# Fitting a nanobody to a DUF5397 protein

How do you grip a surface that is part helix, part strand and largely loop? Our site, on a DUF5397 family protein from *Sphingomonas*, mixes greasy side chains with acidic ones and exposed backbone. A binder has to cover the grease while compensating any polar group it pulls away from water.

The target sequence is: MASAAKRSEGEMVDMGTLVGTFRRFGLVGPPYEVLGPVAPAAGAEPRMRIRLLETGEETDYALAQLLLDPSED

Our starting nanobody is: EVQLLESGGGEVQPGGSLRLSCAASGFTISNDPMSWYRQAPGKQREWVSVIVPIGLIAYAESVKGRFTISRDNAKNTLYLQMSSLRAEDTAVYYCTSKEENRIYGVIDGEYWGQGTLVTVKP

The predicted pose of the binder on its target:
Amino acid sequence: MASAAKRSEGEMVDMGTLVGTFRRFGLVGPPYEVLGPVAPAAGAEPRMRIRLLETGEETDYALAQLLLDPSED
Amino acid sequence: EVQLLESGGGEVQPGGSLRLSCAASGFTISNDPMSWYRQAPGKQREWVSVIVPIGLIAYAESVKGRFTISRDNAKNTLYLQMSSLRAEDTAVYYCTSKEENRIYGVIDGEYWGQGTLVTVKP
């Protein structure tokens, strides 16, 4: 029903709603938690701070890759 | 072989609208993350929006609610519908594609178009 009222657009993601969610690196990689957006660097792709669940390490991770990664529910 | 060709730029009044197009060849746009960037004269390049293969979309805060990214997979074309344009939106707009490694689902390359100029005049 809703799809008939709109063009077949992708779903917009509010970056804040990603915080606290879990994903894994690519199709086979280990899981991580999304911690929050990183302040934009000029000219750079947006990044999110993530935490590797297995090691506790934090790193900055490209938004496009994060959105490609599957959810780890 | 990968080519991205932006078009649809031009001069527009404040509050006006434009639709940018990015025709892609050499790959299928639904298989890769596609983005828009812009660069105003004398400024550093700025990310605008991204759409990924599974259909998730994100926008820079400065354009959220005014710009819409979309794609037409049959035409292999990415779009940016811009509305409520302001002087600060004046820039050369670039279409980009990230190459996804399909075995692992990770990005390992990128391509850029040559840009299309948008000018918002008073």

Every structure and outcome here is computed from a predicted interface, rather than measured. Numbering runs sequentially along each chain, not by an antibody scheme, and residues belong to the binder unless I assign them to the target.

## Trial 1: I57F/Y104M

Ile57, in the CDR2 loop, rests on target Gly10 and pairs its backbone with target Glu11 and Val13. Tyr104, in CDR3, grazes target Gly26 and Val28. In the prediction, I57F/Y104M seems to diminish affinity. No reliable binding arrangement emerges, so we cannot blame either substitution individually.

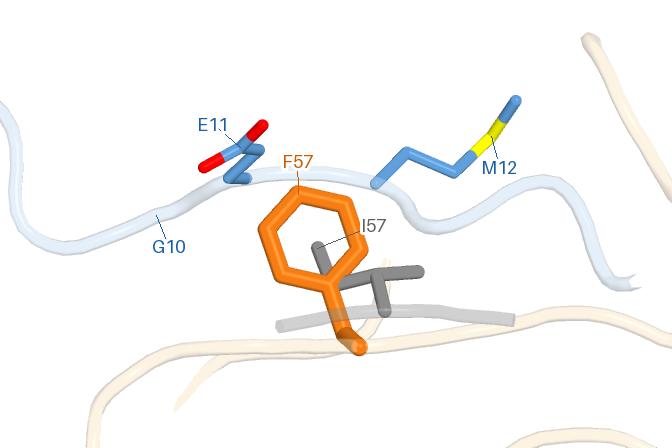
I57F near target Gly10, Glu11 and Met12, with the old side chain gray, the new one orange and target residues blue. These views use one predicted model apiece and draw its polar contacts as dashes; the text follows the consensus of the predictions, so the two can differ.

## Trial 2: I57R/A58M

Ile57 now changes alongside Ala58, which brushes target Val13, Leu63 and Leu67. Here we have the binder carrying I57R/A58M, which is predicted to underperform the starting design. Its placement is again uncertain. Longer side chains might disturb the backbone pairing, but we have no contacts to check.

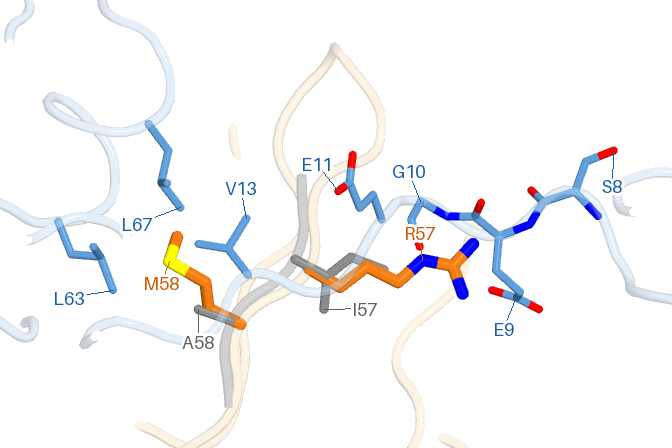
I57R/A58M laid onto the earlier design's pose, near target Gly10, Glu11, Val13, Leu63 and Leu67.

## Trial 3: L56R

Leu56, in CDR2, lies against target Glu11 and Val13. Basically, L56R pushes predicted binding neither way, so the starting design stays. Arginine touches target Val13 and Leu67 and hydrogen-bonds to the backbone of target Leu67 and Asp69. Repulsion from nearby target Arg23 may cancel those gains.

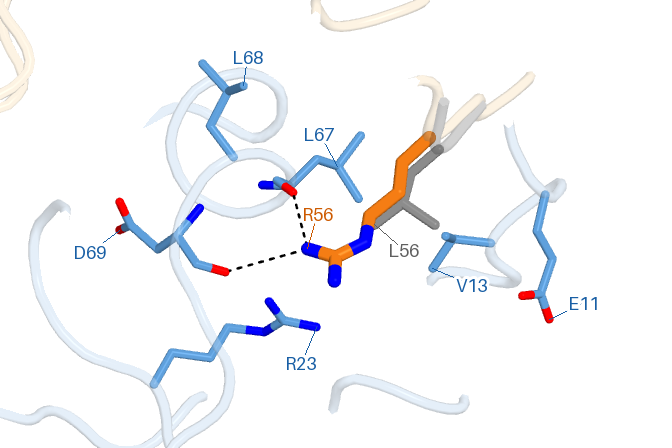
L56R among target Glu11, Val13, Arg23, Leu67 and Asp69.

## Trial 4: P53S/E100Y

Pro53 in CDR2 sits against target Leu68, which Glu100 in CDR3 only skims. If the binder takes on P53S/E100Y, its engagement is expected to be greatly enhanced, and we carry both forward.

Ser53 largely lets go, while Tyr100 covers target Leu68 and hydrogen-bonds to target Asp69. The framework's backbone bond to target Gly43 also moves from Arg45 to Trp47. An aromatic ring plausibly suits this greasy, acidic spot better than a carboxylate, though this pair cannot apportion the credit.

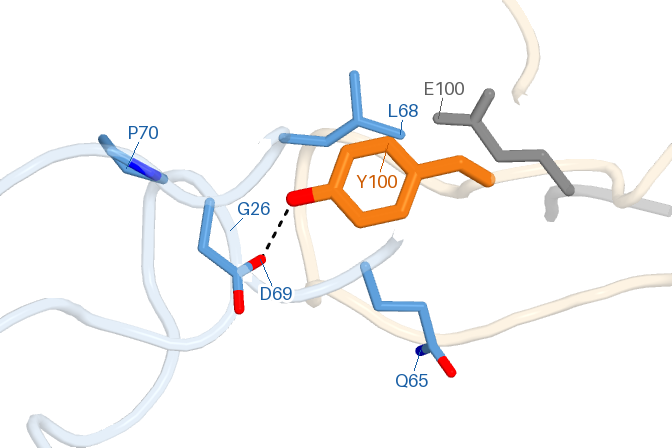
E100Y beside target Gln65, Leu68 and Asp69.

## Trial 5: P33K

Pro33, in CDR1, also leans on target Leu68. P33K seems to leave computed affinity intact, and we keep proline. Lysine forms a salt bridge with target Glu45 and meets target Ala64. CDR2 meanwhile gains some contacts and loses others, perhaps an even trade.

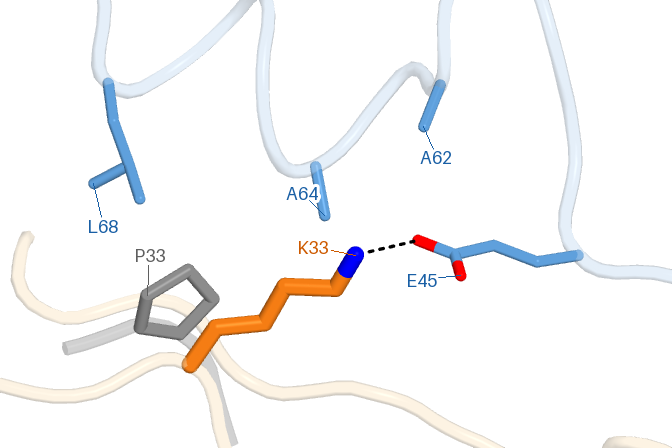
P33K with target Glu45, Ala64 and Leu68.

## Trial 6: V106T

Val106, in CDR3, makes only glancing contact with target Gln65. The binder carrying V106T is predicted to outperform the best design so far, and replaces it. Threonine hardly touches the target either, but the neighbouring Gly105 backbone now hydrogen-bonds to target Gln65. The benefit may therefore come through loop shape.

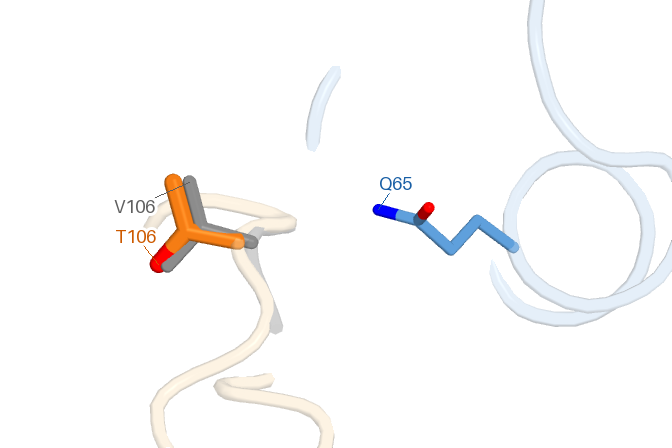
V106T next to target Gln65.

## Trial 7: V52T/K98Q

Val52 in CDR2 nestles against the target helix at Ala64, Leu67 and Leu68, while Lys98 in CDR3 forms a salt bridge with target Glu45. Basically, V52T/K98Q pushes modelled binding downward. Thr52 retains only target Leu67, and Gln98 finds no lasting partner. Either loss could outweigh the nonpolar contacts gained elsewhere.

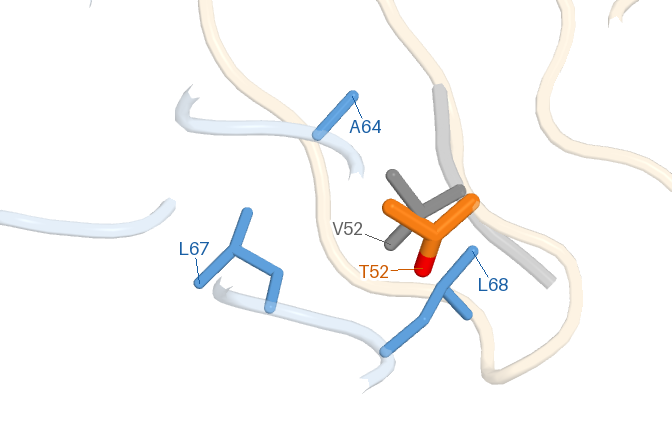
V52T facing target Ala64, Leu67 and Leu68.

## Trial 8: Y100N

Recall that Tyr100 covers target Leu68 and bonds to target Asp69. If the binder takes on Y100N, its engagement is predicted to be severely impaired. Asparagine still reaches the leucine but loses the hydrogen bond, and new CDR2 contacts do not compensate. It is probably too small to do both of tyrosine's jobs.

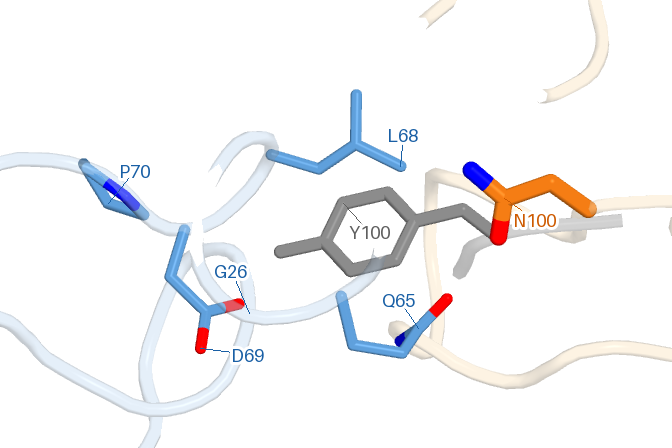
Y100N near target Gln65, Leu68 and Asp69.

## Trial 9: Y100R

The same tyrosine, spanning target Leu68 and Asp69, now becomes arginine. Y100R seems to diminish predicted affinity sharply. Yet arginine keeps the leucine contact and forms a salt bridge with the aspartate, so contacts alone do not explain this. Together with asparagine, it suggests that tyrosine's flat, rigid ring matters.

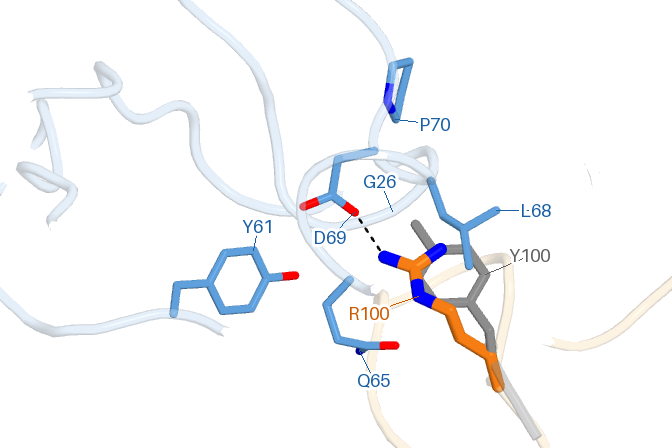
Y100R among target Tyr61, Gln65, Leu68 and Asp69.

## Trial 10: V52T

Now Val52 changes alone, where it meets target Ala64, Leu67 and Leu68. The binder carrying V52T is computed to fall far short of the best design so far. Threonine keeps both leucines but loses the alanine. Its shape resembles valine's, so the likely cost is burying a hydroxyl against a nonpolar surface. Trial 7's decline therefore need not involve Lys98.

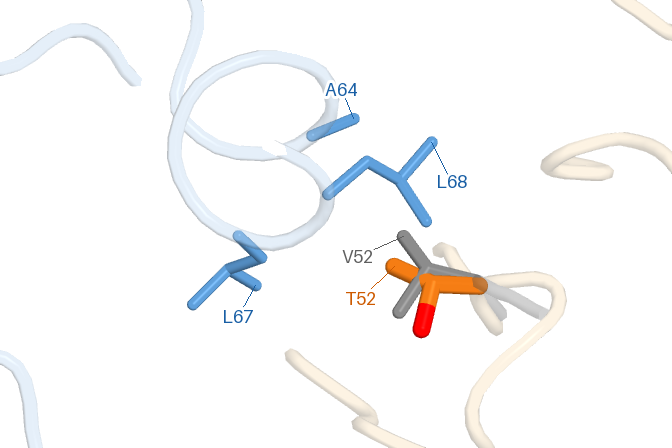
V52T alone, against target Ala64, Leu67 and Leu68.

## Trial 11: I103L

Ile103, in CDR3, pairs its backbone with target Leu27 and Val28 and rests against that valine. Basically, I103L moves predicted binding nowhere, and isoleucine stays. Leucine reproduces these contacts, presumably because a similar greasy side chain leaves the backbone undisturbed.

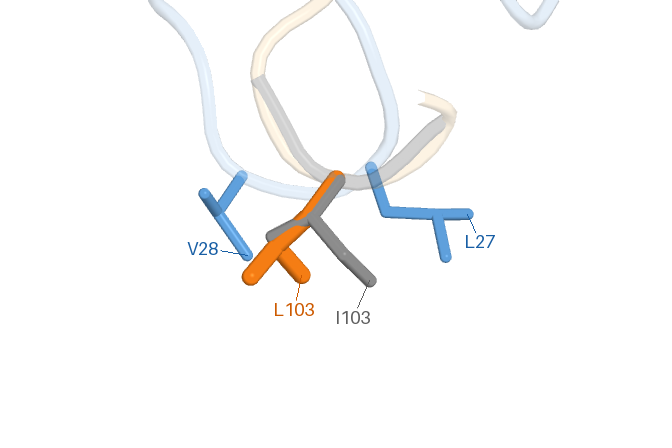
I103L alongside target Leu27 and Val28.

## Trial 12: I107E

Ile107, in CDR3, presses against target Gln65. With I107E, modelled engagement is impaired. Glutamate scarcely reaches that glutamine, and Gly105 loses its bond to it, although Tyr100 gains contacts. A charged group may prefer water to lying against this helix.

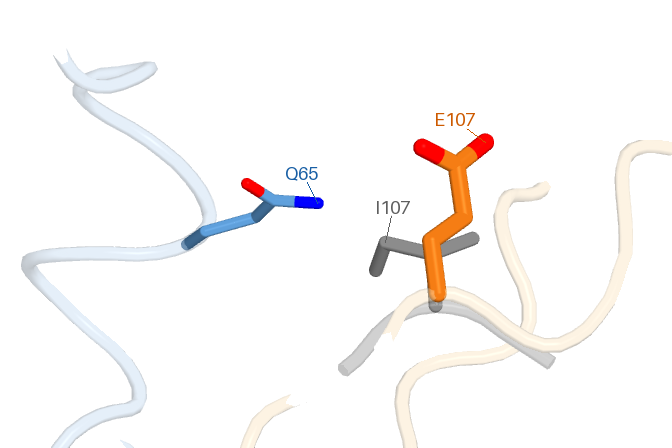
I107E beside target Gln65.

## Trial 13: I57T

We return to Ile57, resting on target Gly10 and backbone-paired with target Glu11 and Val13. I57T seems to enhance computed affinity, and we carry it forward.

Threonine preserves those contacts and adds hydrogen bonds to the backbone of target Gly10 and Glu11. Gly55 pairs with target Gly10 and Arg71 bridges to target Glu9, though Leu56 leaves target Val13. Compare position 52: here the hydroxyl finds partners, which probably repays its removal from water.

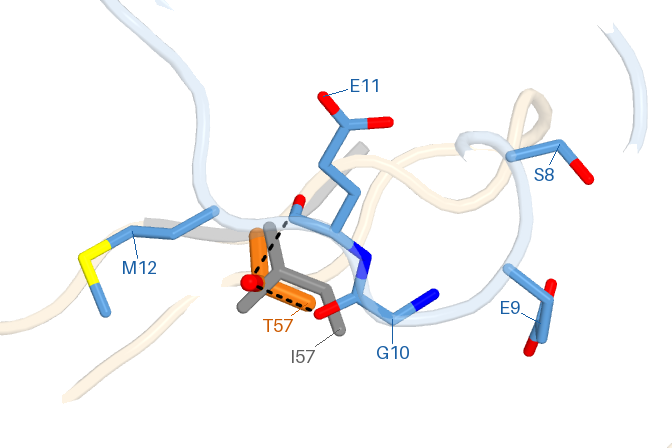
I57T along target Glu9, Gly10, Glu11 and Met12.

## Trial 14: T57F/I107Q

Thr57 holds the target backbone around Gly10 and Glu11, and Ile107 contacts target Gln65. The binder carrying T57F/I107Q is predicted to underperform the best design so far by a wide margin.

Phenylalanine keeps the backbone pairing and spreads across target Gly10 to Met12, but the hydroxyl's bonds vanish, as does Arg71's salt bridge. Gln107 only grazes target Gln65. Either substitution could be responsible.

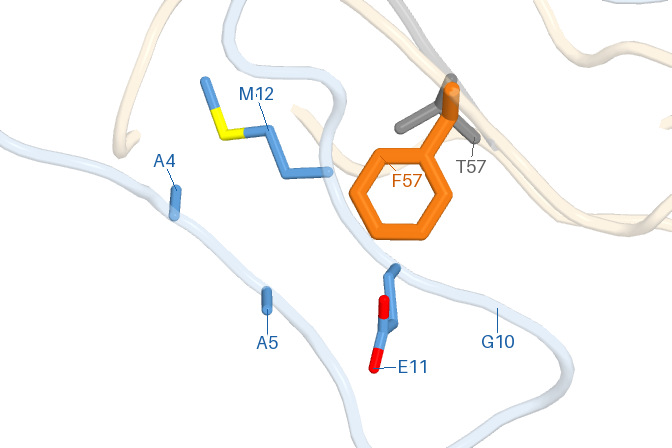
T57F near target Gly10, Glu11 and Met12.

## Trial 15: L56Y/K98N

Leu56 now touches target Glu11, and Lys98 still pairs with target Glu45. Basically, L56Y/K98N pushes predicted binding steeply downward. Tyrosine adds contacts with target Ser8 and Val13, but asparagine loses the salt bridge. The binder shifts, and Pro33 leaves target Leu68. Added bulk, lost charge or both may be the cause.

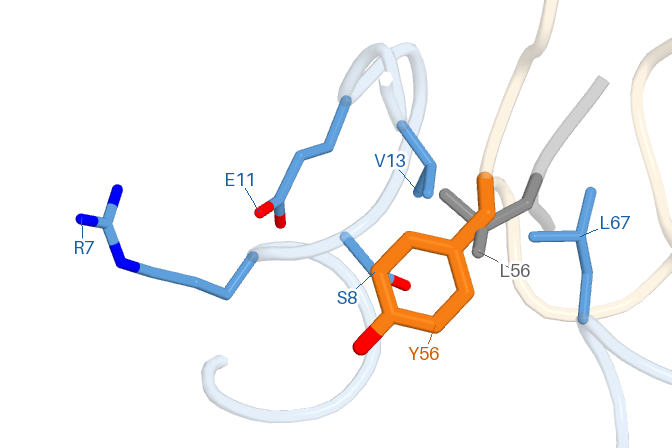
L56Y among target Ser8, Glu11 and Val13.

## Trial 16: S53N/G105E

Ser53 lightly brushes target Leu68, while the Gly105 backbone bonds to target Gln65. If the binder takes on S53N/G105E, its engagement is expected to be greatly impaired. Asn53 settles against target Leu68, Glu105 trades the backbone bond for contact with target Phe25, and framework contacts rearrange. The loop may need glycine's flexibility, but neither substitution is tested alone.

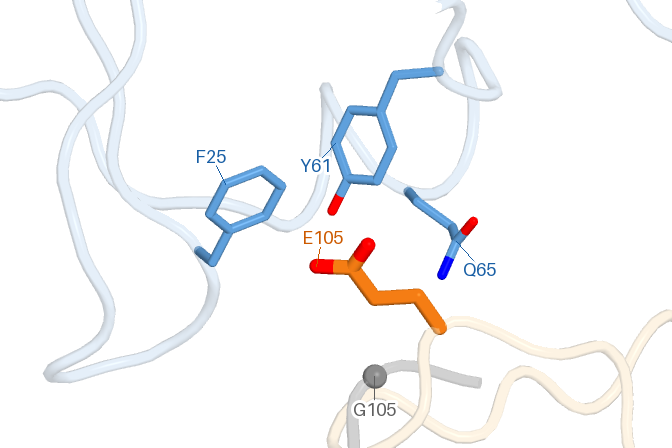
G105E near target Phe25, Tyr61 and Gln65, with the old binder laid onto the new pose.

## What this target wants

The best design overall carries P53S/I57T/E100Y/V106T. It is predicted to bind far better than the start, with a confidently modelled interface.

Its sequence is: EVQLLESGGGEVQPGGSLRLSCAASGFTISNDPMSWYRQAPGKQREWVSVIVSIGLTAYAESVKGRFTISRDNAKNTLYLQMSSLRAEDTAVYYCTSKEYNRIYGTIDGEYWGQGTLVTVKP

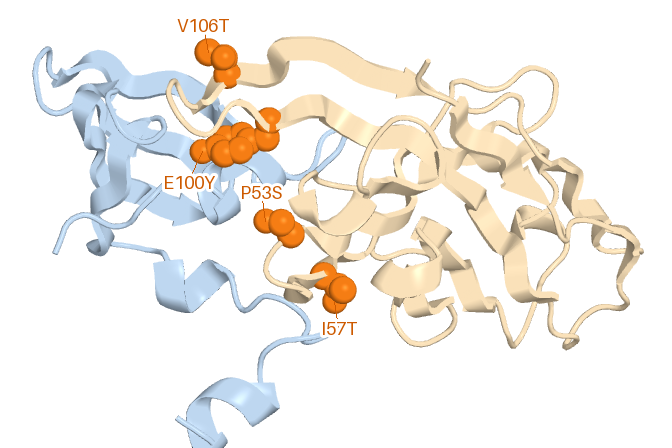
The whole final complex, with the target pale blue, the binder pale orange and side chains that differ from the start as orange spheres.

Against the target helix, the predictions favor nonpolar cover from Val52 and Ile107, plus a tyrosine at 100 that serves both target Leu68 and Asp69. Along the target loops, they favor backbone pairing, with a small hydroxyl-bearing residue at 57 and either isoleucine or leucine at 103. Threonine is also preferred at 106, apparently indirectly.

The framework completes the modelled interface: Trp47 holds the target loop around Gly43, and Lys64 joins CDR2's Tyr59 on target Met12. These positions go untested. Keeping Lys98 and Gly105 looks prudent, as does avoiding bulk at 57, though that evidence comes only from paired substitutions.

The predictions disfavor a hydroxyl at 52, an acid at 107 and losing the ring at 100, even in exchange for a salt bridge.